Reshaping a nanobody against a Paenibacillus acyl carrier protein

The starting design was a nanobody that lay against its target, an acyl carrier protein from Paenibacillus, mainly through CDR2, with support from CDR1, CDR3 and the framework. All structures and binding effects here were computed, not measured.

Target: MLNETNAFERLKKVLAESLDIEPNDIQLNQKLFVDYTVESTETLEITFRLEQEFDLTMEDDEFWNIANLIANNGMYNGKFTEEAVQLIQSNFDISEDVIQSLDSPFSIYHHITINDLLKYTLKKTNNS

Starting nanobody: EVQLVESGGGLVQAGGSLRLSCVASGILLDDSIVAWYRQPPGNERDWVATIFRRMLFYADSVKGRFTVSRDNAKNTLYLQMNSLEPEDTATYYCWDDKHSIWGQGTLVTVSS

Folding the sequences together gives this model.
């Protein structure tokens, strides 16, 4: 069974290689898009290496693309719908109060942590 | 002091094209989340497209027809709109996440 400690060590390898950084610098509470300059190239590299390392398929709509999905169908009168809040919270450890304070669905990128990616990875490997 | 100014709106026939510009002053757009929204007459403001660094996002209704881009040297956000349809009729606004500011809007009218 894949446990959190083993999975985190393997995730550090994925991130270190994808971002060209030292694995020792990587901590669970770091914000992926704030503490690192992540763009489309980096998300593609992370996805590719993550899929290879953990033998999983990473759905964009379940992680990288959530802000886009919410921008299309998850806003009403400038506020997140209940379905949008549930989608965000099923993938990211963000309280509803914080979600409703965001200026746009794309502000979610500022809150994605390495722990969120680890939890996603554990969910995907344990379910398939 | 801090402003976003949209331009390039107008009247166009269905199937036509327009290019909208949003010039920023008092702020830099280069690493910010910046977006286009539109407000159809009598309706709520809808998201159109977003650029964050080099990541591009589009509403399903405009994907393949609209292209968002940014010229950092001119501090300007663009929206290239092709294959315009009457339902694209709206006031188009640019928006900057970092400062939570909107432009004044530019009206696009697409006739049948």

Numbering is sequential along each chain. Binder I33, W47, T50 and F57 gathered around target F106, while binder F52 and F57 met target Y109. Binder R53, R54 and M55 covered the target's T37–S40 stretch, and CDR3 faced target D103, S104 and S107.

The first candidate, F57->M, had a strongly unfavorable predicted effect on binding. This CDR2 ring had rested against target N68, F106 and Y109; methionine kept the first two but lost Y109. A flexible chain was probably a poor substitute for a ring between two aromatics.

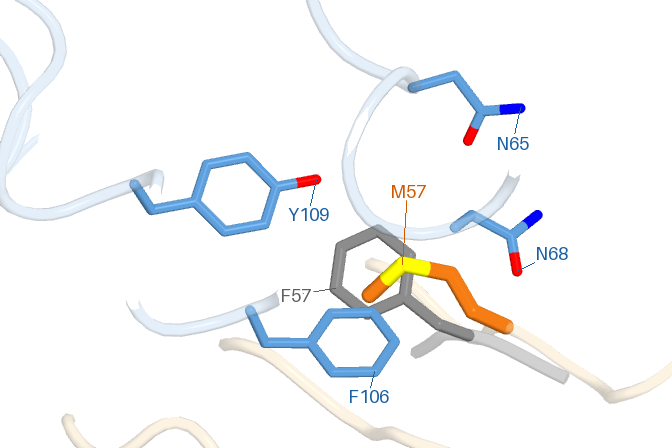
F57->M, with the old side chain gray, the new one orange, and target N65, N68, F106 and Y109 blue. Dashes in these pictures mark polar contacts in a single prediction; a bond that most other predictions lack is treated as absent in the text.

R53->A, also in CDR2, likely disfavored complex formation by a wide margin. Arginine had hydrogen-bonded to the backbone of target F33 and V38 and lain along T37 and E39. Alanine reached only target S40 and the nanobody shifted, suggesting that an anchor had gone.

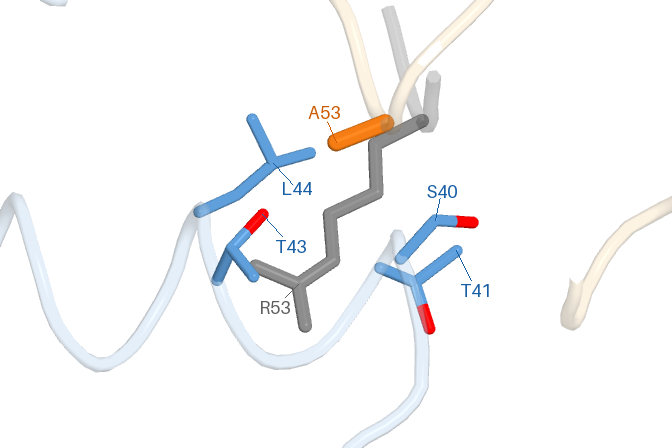
R53->A near target S40, T41, T43 and L44, with the old binder laid onto the new pose.

In the variant combining R53->G with D97->N in CDR3, predicted recognition was far poorer. Glycine held no stable contact, and the pose shifted again. Asparagine removed a negative charge near target D103 but lost the hydrogen bond to target S107. The mutations' separate costs were unresolved.

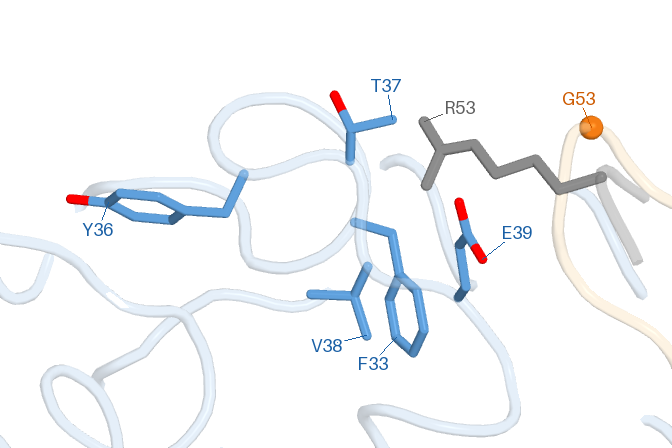
R53->G beside target F33 and Y36 through E39.

Pairing I33->V in CDR1 with R54->Y in CDR2 was computed to be favorable, and this candidate replaced the starting design as the running best. Valine only grazed target F106, where isoleucine had packed. Position 54 gave up its salt bridge to target E39, instead lying against T37 and E39 and making a main-chain hydrogen bond with S40. Binder F52 also gained target H110. This comparison alone could not apportion the credit.

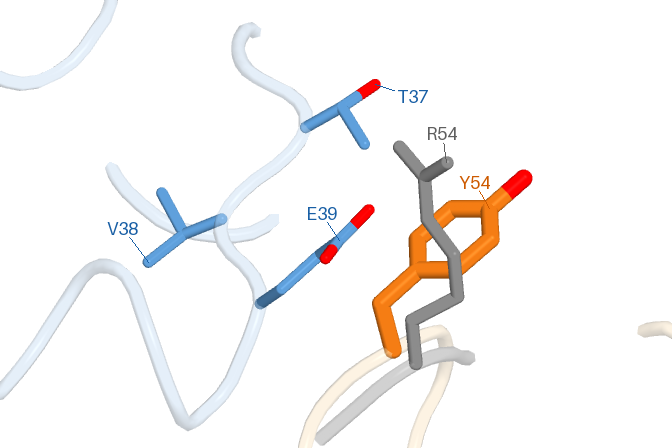
R54->Y near target T37, V38 and E39, with the old binder laid onto the new pose.

S100->T in CDR3 was predicted to disfavor complex formation strongly. Both residues merely brushed target D103. Binder W95 gained contact with that aspartate and binder D97 lost target S104, but these small changes did not explain so large a penalty.

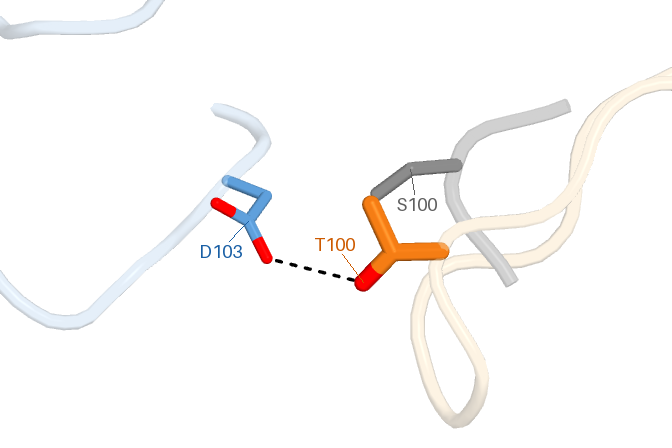
S100->T beside target D103.

With T50->I and F52->G together in CDR2, modelled recognition was far poorer. Threonine had touched target F106, and phenylalanine target Y109 and H110. The variant could not be placed reliably, so loss of the ring and crowding at position 50 were only possible causes.

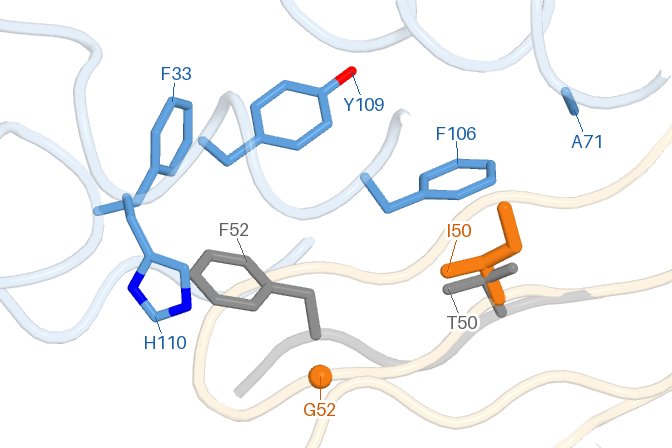
T50->I and F52->G laid onto the earlier pose, near target F33, F106, Y109 and H110.

The predicted effect of T50->M with Y58->Q was strongly unfavorable. These CDR2 positions had supplied packing against target F106 and a backbone hydrogen bond to target N68, respectively. No dependable pose emerged, and neither mutation could be blamed alone.

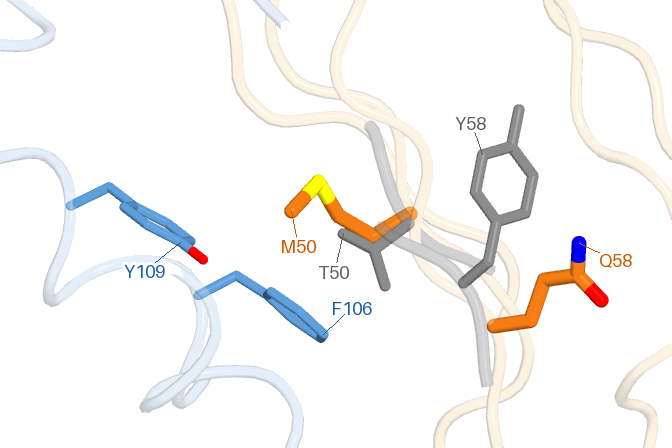
T50->M and Y58->Q with target F106 and Y109.

Y54->G likely left complex formation about unchanged, and the running best kept its tyrosine. Glycine lost the packing against target T37 and E39 and only skimmed S40, but binder R53 recovered contacts with target V38 and E39, which may have compensated.

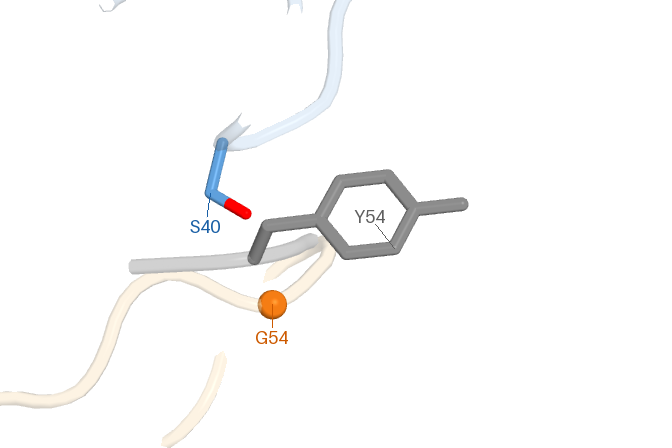
Y54->G near target S40, with the old binder laid onto the new pose.

In the V33->I revertant, predicted recognition was poorer. Isoleucine pressed against target F106 and H110, where valine made only light contact, yet binder F52 lost target H110 and binder W47 lost target N68 and N72. Valine therefore helped in its own right, perhaps by leaving its neighbors room to settle.

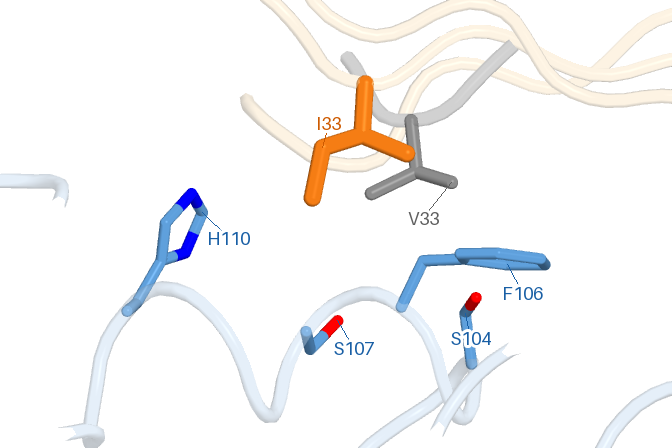
V33->I among target S104, F106, S107 and H110.

V33->S was computed to be strongly unfavorable for binding. Serine still grazed target F106 but no longer S104 or S107. Smallness was evidently not enough; the position seemed to need a compact, nonpolar group beside the target's ring.

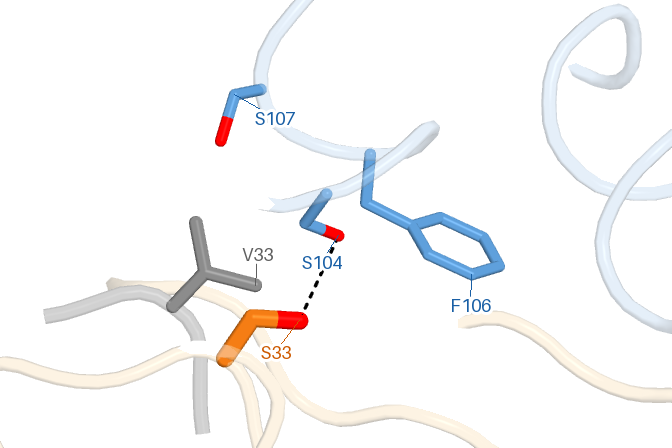
V33->S near target S104, F106 and S107.

W95->L in CDR3 likely disfavored complex formation severely. Tryptophan had only a glancing contact with target D103, leucine had no lasting one, and binder Y58 lost its bond to target N68. The indole may have braced the binding surface, since its direct contact explained little.

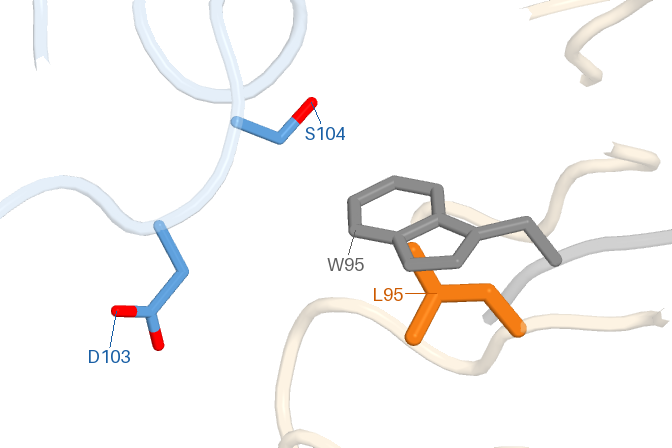
W95->L near target D103 and S104.

In the H99->Y variant, predicted recognition was better, making it the running best. Neither residue at this CDR3 position consistently touched the target, so the benefit was presumably indirect. Binder F52 gained target F33, binder W95 settled against target D103, and binder D97 added a hydrogen bond to target H110.

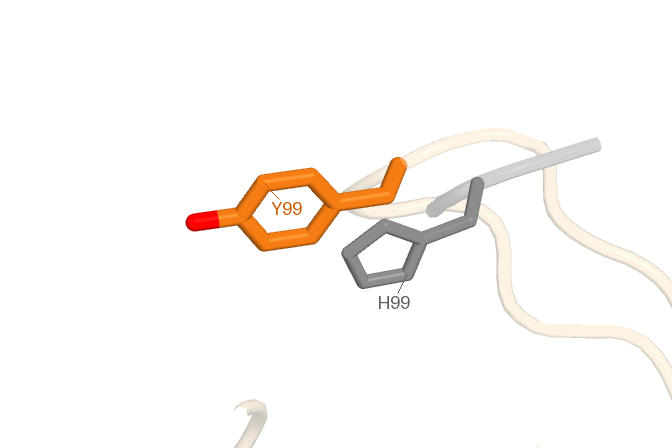
H99->Y, with no target residue close enough to be drawn.

D97->E had a favorable predicted effect and was carried forward. Glutamate kept the hydrogen bonds to target S107 and H110 and added packing against H110. Its extra methylene plausibly gave the carboxylate an easier reach while offering some surface to the histidine ring.

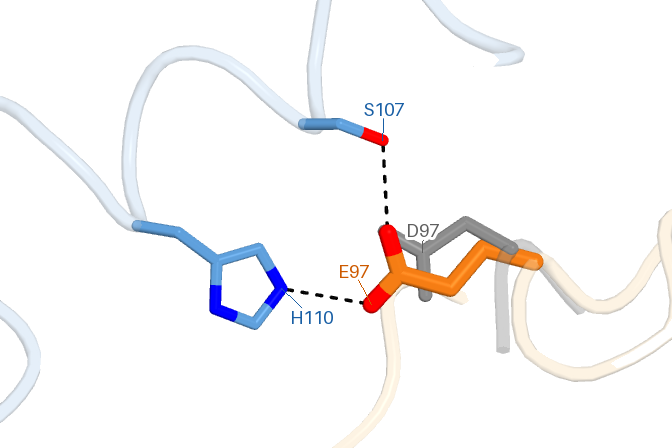
D97->E with target S107 and H110.

F57->V was predicted to disfavor complex formation heavily. Phenylalanine had spanned target F106 and Y109, whereas the valine variant found no trustworthy pose. As with methionine, a hydrophobic side chain without the ring appeared insufficient.

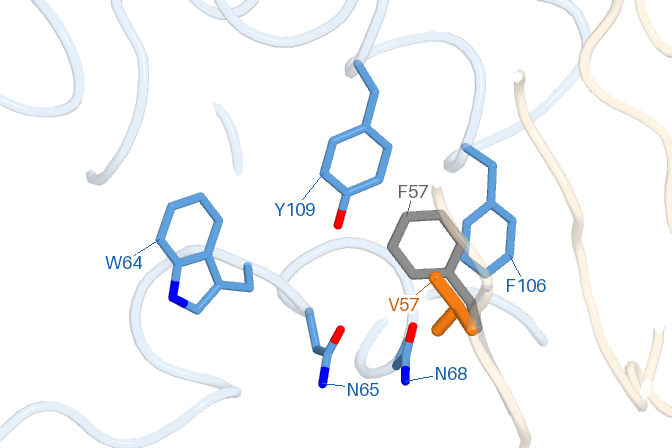
F57->V laid onto the earlier pose, near target W64, N68, F106 and Y109.

In the F52->N variant, computed recognition was far poorer. Packing against target F33, Y109 and H110 gave way to a hydrogen bond with the backbone of target F106, and binder R53 lost its hold on target F33 and V34. New polar contacts apparently could not replace the aromatic cluster.

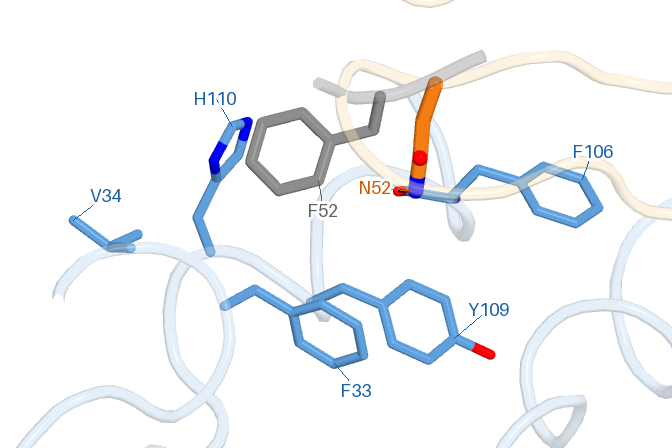
F52->N among target F33, V34, F106, Y109 and H110.

T50->F was strongly unfavorable for predicted binding. Both side chains lay against target F106, but with phenylalanine, binder V33 lost that ring and binder S100 lost its packing against target D103. The added bulk probably held neighboring residues off the target.

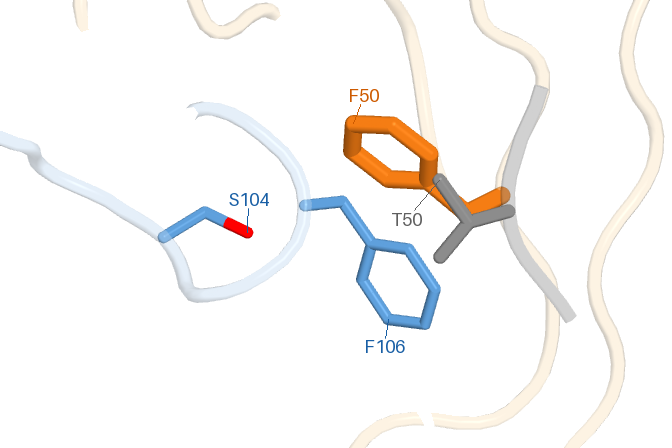
T50->F beside target S104 and F106.

The best design overall carried I33->V, R54->Y, D97->E and H99->Y. It was predicted to bind far better than the start, with a confidently modelled interface.

Final nanobody: EVQLVESGGGLVQAGGSLRLSCVASGILLDDSVVAWYRQPPGNERDWVATIFRYMLFYADSVKGRFTVSRDNAKNTLYLQMNSLEPEDTATYYCWDEKYSIWGQGTLVTVSS

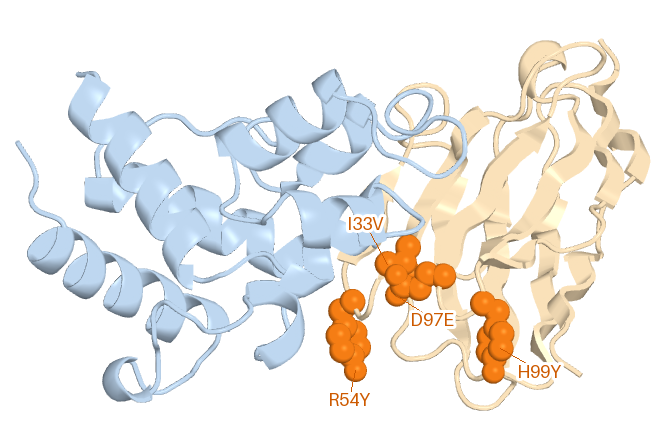
The final complex, with the target pale blue, the binder pale orange and the mutated side chains as orange spheres.

The predictions favor a binder that meets the target's F33, F106, Y109 and H110 with aromatic rings at binder positions 52 and 57. Around target F106, alongside binder W47, they favor a compact nonpolar valine at 33 and a modest threonine at 50. On the flanks, they favor arginine at binder 53 to bond with the target backbone, and glutamate at binder 97 to reach target S107 and H110. In CDR3 they also prefer W95, Y99 and S100, for reasons the contacts only partly reveal, while binder position 54 accepts tyrosine or glycine. They argue against removing the rings, truncating R53, putting serine at 33, or adding bulk beside target F106, even when the mutation brings new contacts.